The target is a thermonuclease family protein from Brachyspira, possibly one domain of it: MDGDTISYNNNLYRFIGIDAPELEQVYGKEARDYVSNLIKNSDKVSMLVSSYDIFDRILCHVLIDDVPLAYYMIEEKLAKETVLKYGDNGFSEIASNIVYLSKFQGRRKFTDPARYRRENR

The starting nanobody, numbered sequentially along its chain: QVQLVESGGGLVQAGGSLRLSCAASGITLSKHIMGWYRQAPGKERELVAGIGLSPSSTYYADSVKGRFTISRDNAKNTVYLQMNSLKPEDTAVYYCAAMRNYYSGYAYWGQGTQVTVSS

Here is the predicted structure of the unmutated complex.
Amino acid sequence: MDGDTISYNNNLYRFIGIDAPELEQVYGKEARDYVSNLIKNSDKVSMLVSSYDIFDRILCHVLIDDVPLAYYMIEEKLAKETVLKYGDNGFSEIASNIVYLSKFQGRRKFTDPARYRRENR
Amino acid sequence: QVQLVESGGGLVQAGGSLRLSCAASGITLSKHIMGWYRQAPGKERELVAGIGLSPSSTYYADSVKGRFTISRDNAKNTVYLQMNSLKPEDTAVYYCAAMRNYYSGYAYWGQGTQVTVSS
Repeated sequence: MDGDTISYNNNLYRFIGIDAPELEQVYGKEARDYVSNLIKNSDKVSMLVSSYDIFDRILCHVLIDDVPLAYYMIEEKLAKETVLKYGDNGFSEIASNIVYLSKFQGRRKFTDPARYRRENR
Repeated sequence: QVQLVESGGGLVQAGGSLRLSCAASGITLSKHIMGWYRQAPGKERELVAGIGLSPSSTYYADSVKGRFTISRDNAKNTVYLQMNSLKPEDTAVYYCAAMRNYYSGYAYWGQGTQVTVSS
């Protein structure tokens, strides 16, 4: 899929607290490949499920060897945090850490994916 | 039980250097986002430097950029803060913190180590 979604057993999962570049956007394929590599190279993948969105995607945190995948994505600047706009989705500690890591130094820059989607429908 | 122990503080002249250490037990530091905080008398605790899960993922407050360096030694389960070109304004109690990864609750905190920079 892309850097903030995966599909498994006919379900779509959307990673909460972050928004990755679209596949056709700069860094989009890099974000997707990074997610795939995190999953492939892990011993254990698990999920903390929050809810569903209007597209019937399962809103969740994915844990790579007990570490939220969102932390890796934010650290690498392969996603932007969305916690300040949309809240913590019931996972306040993870949300706080996403915001904390979003302040760390990084050099990747890309248009906010929500804005990109609107401008490139 | 989780314990973080800071060391390396002390009295130093302005322009001098100190290296703080934060040794951990009960957790594996390589799986935690780590930070150094400081609190001067009468002031709120502030984040000074952070280190993420990636080897090069770091954060520095503007007041310490270029002077302080955070690092970790995963084999020793220890995080360091190298403080160079120290100023009297850096005088504070310095605390090491390890962030919880996915449960609500408090970060783990050390007891603090005093750094005093004389002019």

Every structure and every effect on binding described here comes from computation, not experiment.

The first mutant combines S54->E, Y103->N and S104->L, and it underperforms the starting design in silico by a wide margin. In CDR2, the backbone of S54 originally hydrogen-bonds to the target's E75, while the two CDR3 residues only graze the target's E93. The mutant has no reliable predicted placement. A glutamate beside E75 might be repelled, but the three replacements cannot be separated.

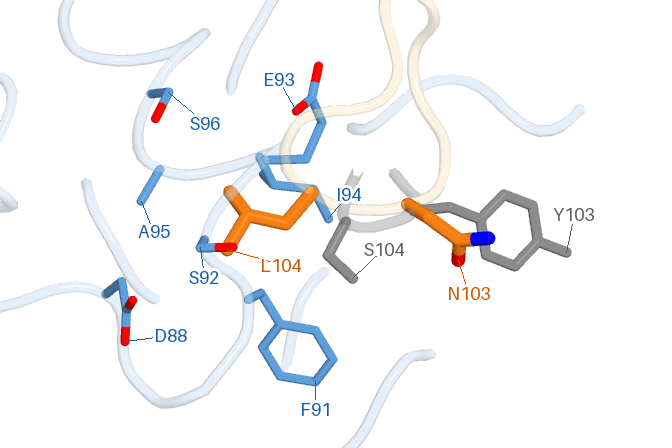
S104->L and Y103->N, laid onto the earlier pose near the target's E93, with old side chains gray, new ones orange and target residues blue. These views use one predicted model apiece and draw its polar contacts as dashes; the text follows the consensus of the predictions, so the two can differ.

G35->L, in CDR1, also underperforms badly. The glycine lightly touches the target's Y100, and with leucine no dependable complex emerges. There is probably too little room for a large side chain.

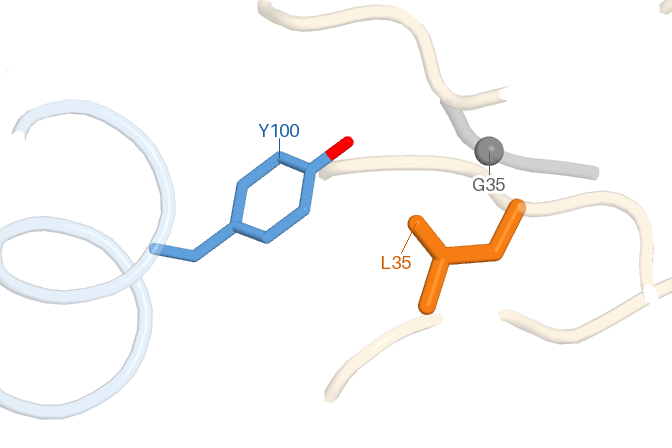
G35->L beside the target's Y100.

With S57->N, R100->N and N101->R, the nanobody underperforms heavily in silico. S57 rested against the target's E75, R100 brushed its N97, and N101 met its Y71 through both packing and a backbone hydrogen bond. The mutant's position is uncertain, so no single lost contact can be blamed.

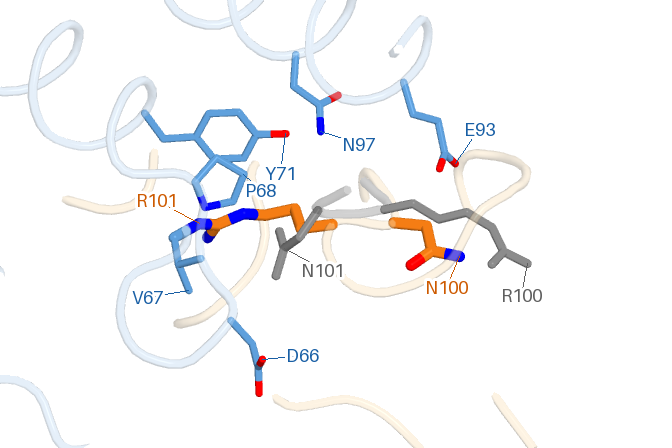
N101->R and R100->N near the target's P68, Y71 and N97.

S57->G on its own underperforms the starting design. Glycine removes the small CDR2 side chain that leans on the target's E75, and the predicted arrangement becomes unreliable. Losing that contact, or loosening the loop, could be responsible.

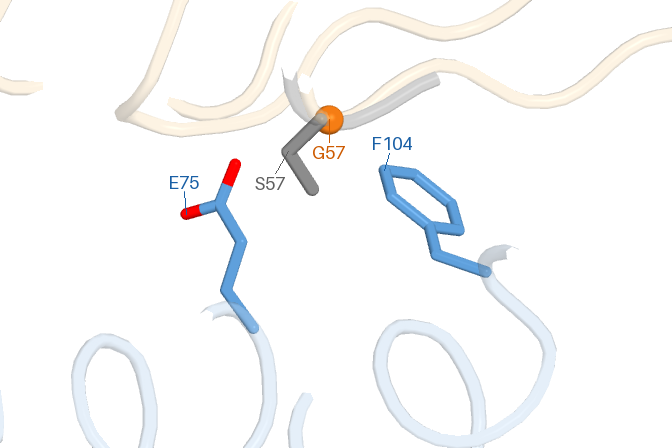
S57->G near the target's E75 and F104.

Next comes Y103->G, which strongly outperforms the start in silico and becomes the best design so far. Like the tyrosine, the glycine only skims the target's E93, so the contact changes lie elsewhere. The binder's K31 gains a hydrogen bond to the backbone of the target's D65, and the backbone of its G105 gains one to E93, although its M99 leaves the target's Y100. Glycine may let CDR3 settle into a shape that larger residues resist.

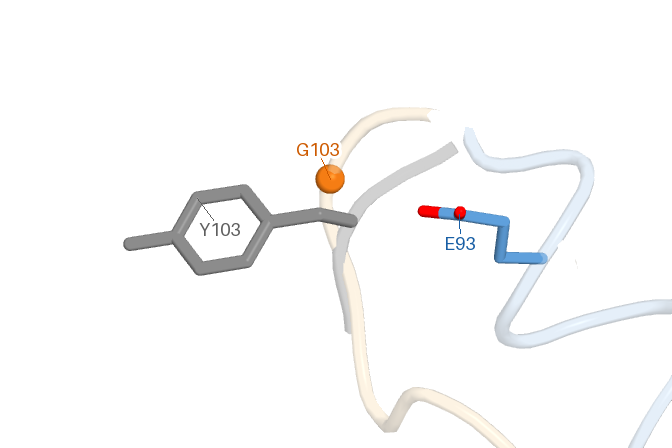
Y103->G beside the target's E93.

Adding back a methyl group, G103->A, gives a mutant that underperforms the best design so far. The faint contact with the target's E93 is unchanged and explains nothing, but the result fits a need for glycine's backbone freedom.

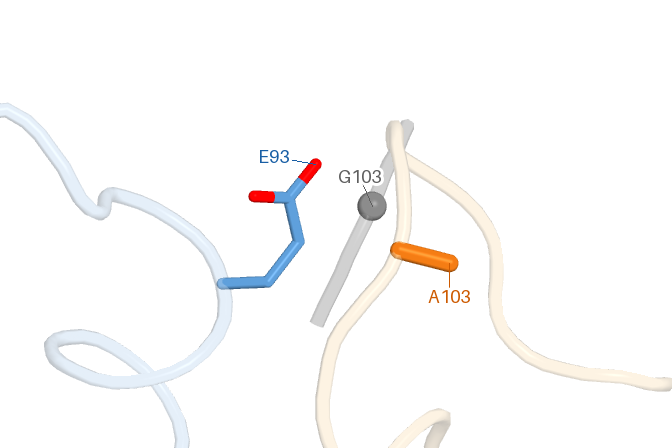
G103->A beside the target's E93.

In CDR1, I33->A underperforms in silico. Isoleucine nestles among the target's Y71, N97, Y100 and L101, whereas alanine just reaches E75 and L101. The binder's M99 takes up contacts with Y71 and N97, but its K31 and M34 lose hydrogen bonds. Alanine seems too small to fill this largely hydrophobic patch.

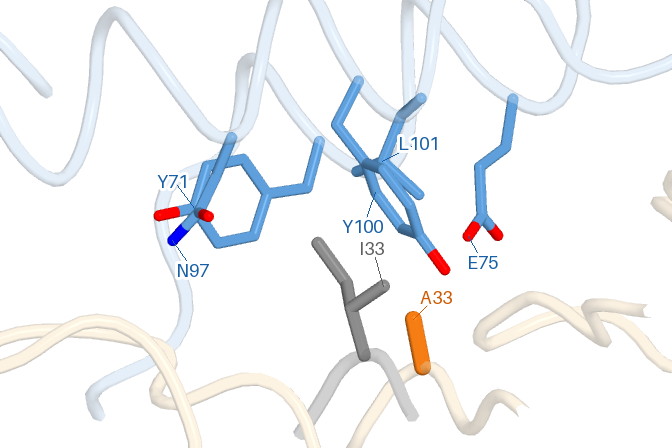
I33->A among the target's Y71, N97, Y100 and L101.

The combination of I33->V, S54->G and R100->N underperforms as well. The backbone hydrogen bonds from positions 54 and 100 to the target's E75 and N97 survive, as they need no particular side chain. Valine keeps the target's L101 and adds F104, but gives up Y71, N97 and Y100. That thinner coverage may matter, though it is not tested alone.

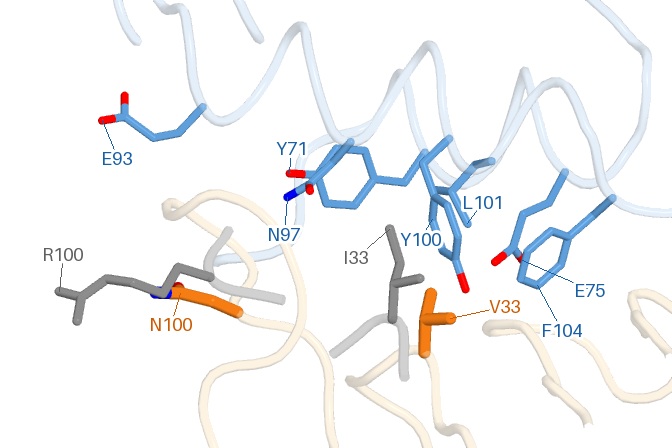
I33->V and R100->N near the target's Y71, N97, Y100, L101 and F104.

G50->V, L53->R and G103->L together underperform by a long way, leaving no trustworthy model of the complex. In CDR2, G50 sat at the edge of the target's Y100 and F104, and L53 lay against its Y71 and Y72. Added bulk at either glycine, or a charge in place of the greasy leucine, could each do harm.

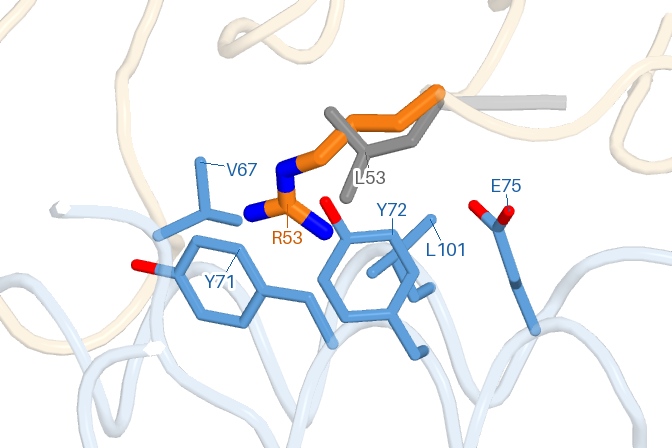
L53->R, laid onto the earlier pose near the target's Y71, Y72 and E75.

A mutant carrying I33->N, G50->V and N101->V likewise underperforms severely in silico, and its placement is unresolved. It puts a polar amide where isoleucine met the target's Y71, Y100 and L101, enlarges position 50, and removes the asparagine beside the target's P68 and Y71. Their separate costs are unknown.

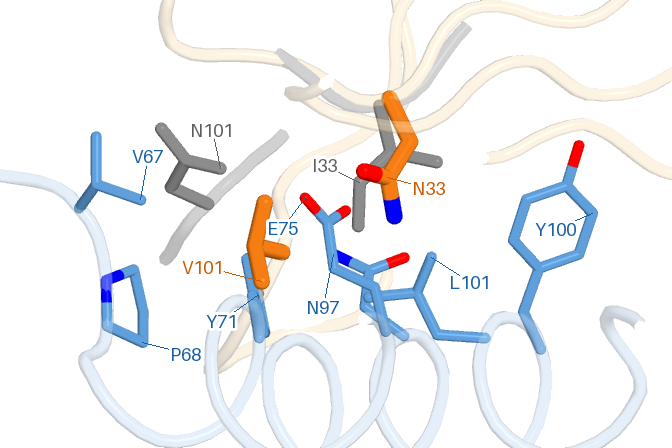
N101->V and I33->N, laid onto the earlier pose near the target's P68, Y71, Y100 and L101.

Now take L53->M, S57->K and S104->H, a set that underperforms the best design so far. Methionine keeps leucine's contacts and adds packing against the target's V67 and E75. Lysine lies against E75 as serine did, without a salt bridge, and histidine stays marginal to the target's E93. The contacts do not account for the decline.

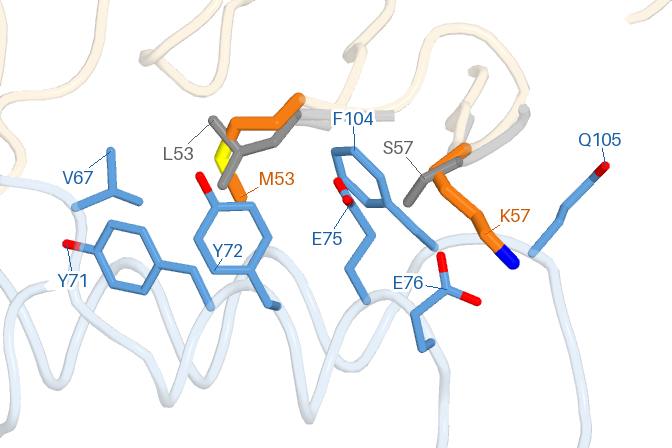
L53->M and S57->K near the target's V67, Y71, Y72 and E75.

The single replacement N101->I underperforms in silico. The backbone hydrogen bond to the target's Y71 remains, but the side chain trades the target's P68 and Y71 for V67, which the binder's K31 no longer touches. Asparagine's compact, polar shape apparently fits better.

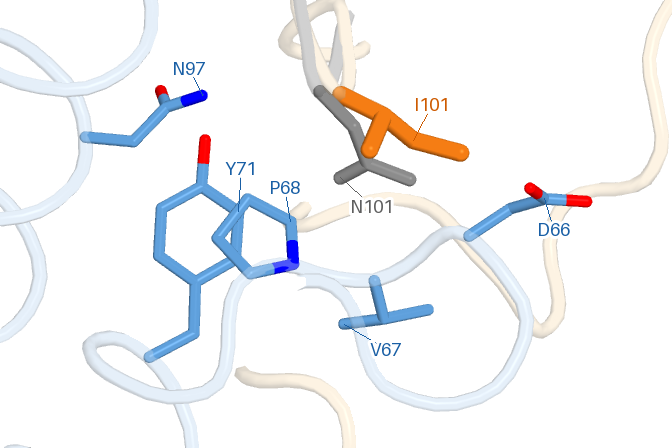
N101->I near the target's V67, P68 and Y71.

At the same position, N101->K underperforms by a large margin. Lysine also keeps the backbone bond and shifts to the target's V67, and now the binder's K31 loses both V67 and its hydrogen bond to D65. Both substitutes may be intruding on K31's space.

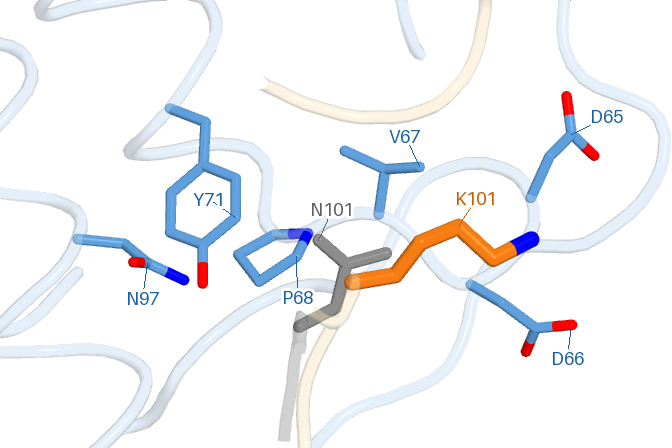
N101->K near the target's D65, V67, P68 and Y71.

When G50->L, S104->G and Y106->P are combined, the mutant underperforms. Leucine presses against the target's F104, while the binder's I33, M34 and L47 all lose the target's Y100, which suggests crowding. Position 104 still only grazes the target's E93. Proline, in CDR3, forfeits tyrosine's hydrogen bond to the target's S92 and its packing against E93 and S96, so there is more than one plausible cause.

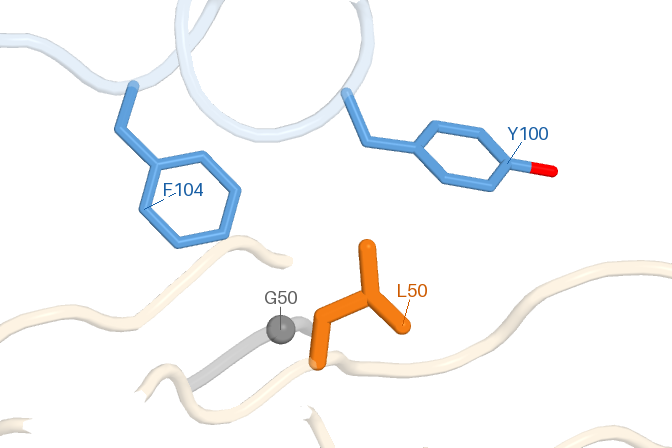
G50->L beside the target's Y100 and F104.

I33->P, R100->K and Y106->F together outperform the best design so far in silico, and all three are carried forward alongside G103. Proline's ring covers the same target residues as isoleucine, and lysine retains the backbone bond to the target's N97. Phenylalanine keeps the target's S96 but drops S92 and E93. Elsewhere, the binder's M99 regains the target's Y100, and its N101 hydrogen-bonds to Y71 through the side chain instead of the backbone, while its G105 loses the bond to E93. Proline might stiffen CDR1 usefully, but the credit belongs to the set.

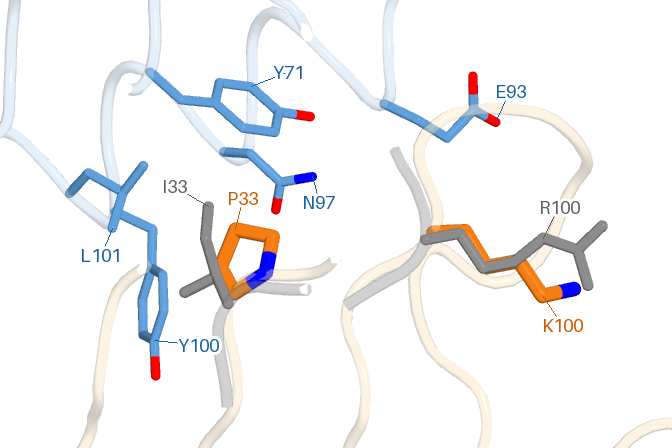
I33->P and R100->K near the target's Y71, N97, Y100 and L101.

From this new design, K100->S underperforms sharply. Its backbone bond to the target's N97 persists, yet the binder's P33 loses the target's Y71 and N97, and its K31 loses the hydrogen bond to D65. A long, positive side chain may help position the loops, perhaps aided by the target's acidic E93 nearby.

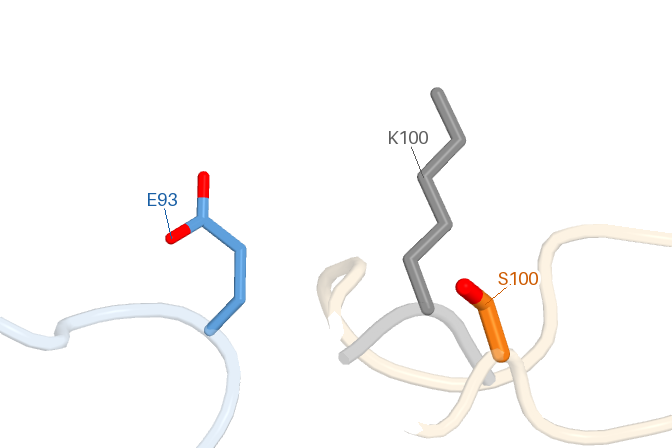
K100->S near the target's E93.

P33->L, G50->A and G52->P yield a mutant that greatly underperforms in silico and has no convincing docked structure. Proline occupied the target's Y71, N97, Y100 and L101 patch, and the two CDR2 glycines lay just off its F104. All three replacements add bulk, so overcrowding is a reasonable guess.

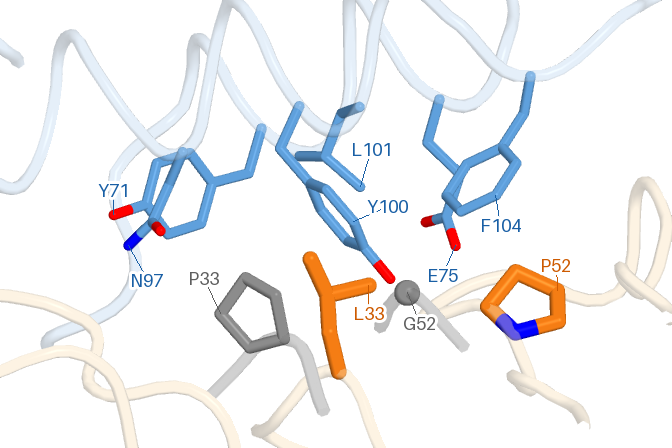
P33->L and G52->P near the target's Y71, E75, Y100, L101 and F104.

With P33->A, S56->D and N101->T, the design underperforms by a wide margin. Alanine retains only light contact with the target's Y100 and L101, and threonine gives up the hydrogen bond and packing with its Y71. Position 56, in CDR2, makes no lasting contact either way. Weakening positions 33 and 101 together is a likely explanation, consistent with their single replacements.

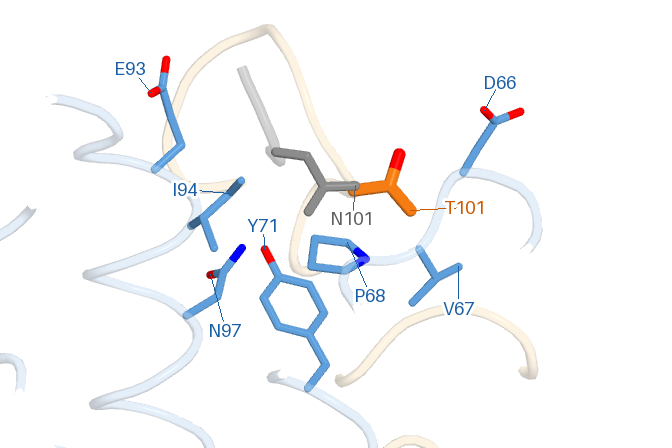
N101->T near the target's D66, V67 and Y71.

The best design overall carries I33->P, R100->K, Y103->G and Y106->F. It far outperforms the start in silico, and its interface is predicted with confidence.

Its sequence is: QVQLVESGGGLVQAGGSLRLSCAASGITLSKHPMGWYRQAPGKERELVAGIGLSPSSTYYADSVKGRFTISRDNAKNTVYLQMNSLKPEDTAVYYCAAMKNYGSGFAYWGQGTQVTVSS

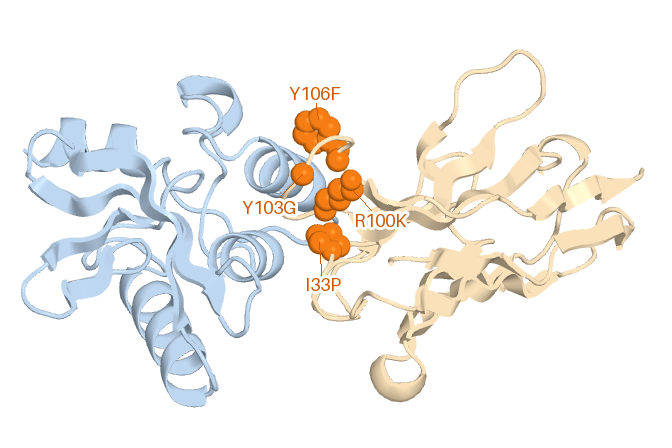
The final complex, with the target pale blue, the binder pale orange and side chains that differ from the start as orange spheres.

What does this target want from a binder? The predictions favor a compact hydrophobic residue at binder position 33, proline or isoleucine, against the target's helical Y71, N97, Y100 and L101. Around it, the binder's L47 and M99 lie on the target's Y100, L53 covers V67, Y71, Y72 and E75, Y59 meets F104, and F106 meets S96. On the polar side, they favor asparagine at 101 for the target's Y71, a long basic residue at 100 and serine at 57, with K31 left free to reach the target's D65 and D66. The backbones of binder residues 34, 53, 54, 58 and 100 supply further hydrogen bonds.

The predictions also favor leaving space. Glycine at binder position 103 gives the clearest single gain, and glycine is preferred at 35 and probably at 50, although 50 is only ever changed in combination. They argue against adding bulk at these glycines, shrinking 33 to alanine or 100 to serine, and replacing N101 with side chains that drift away from the target's Y71.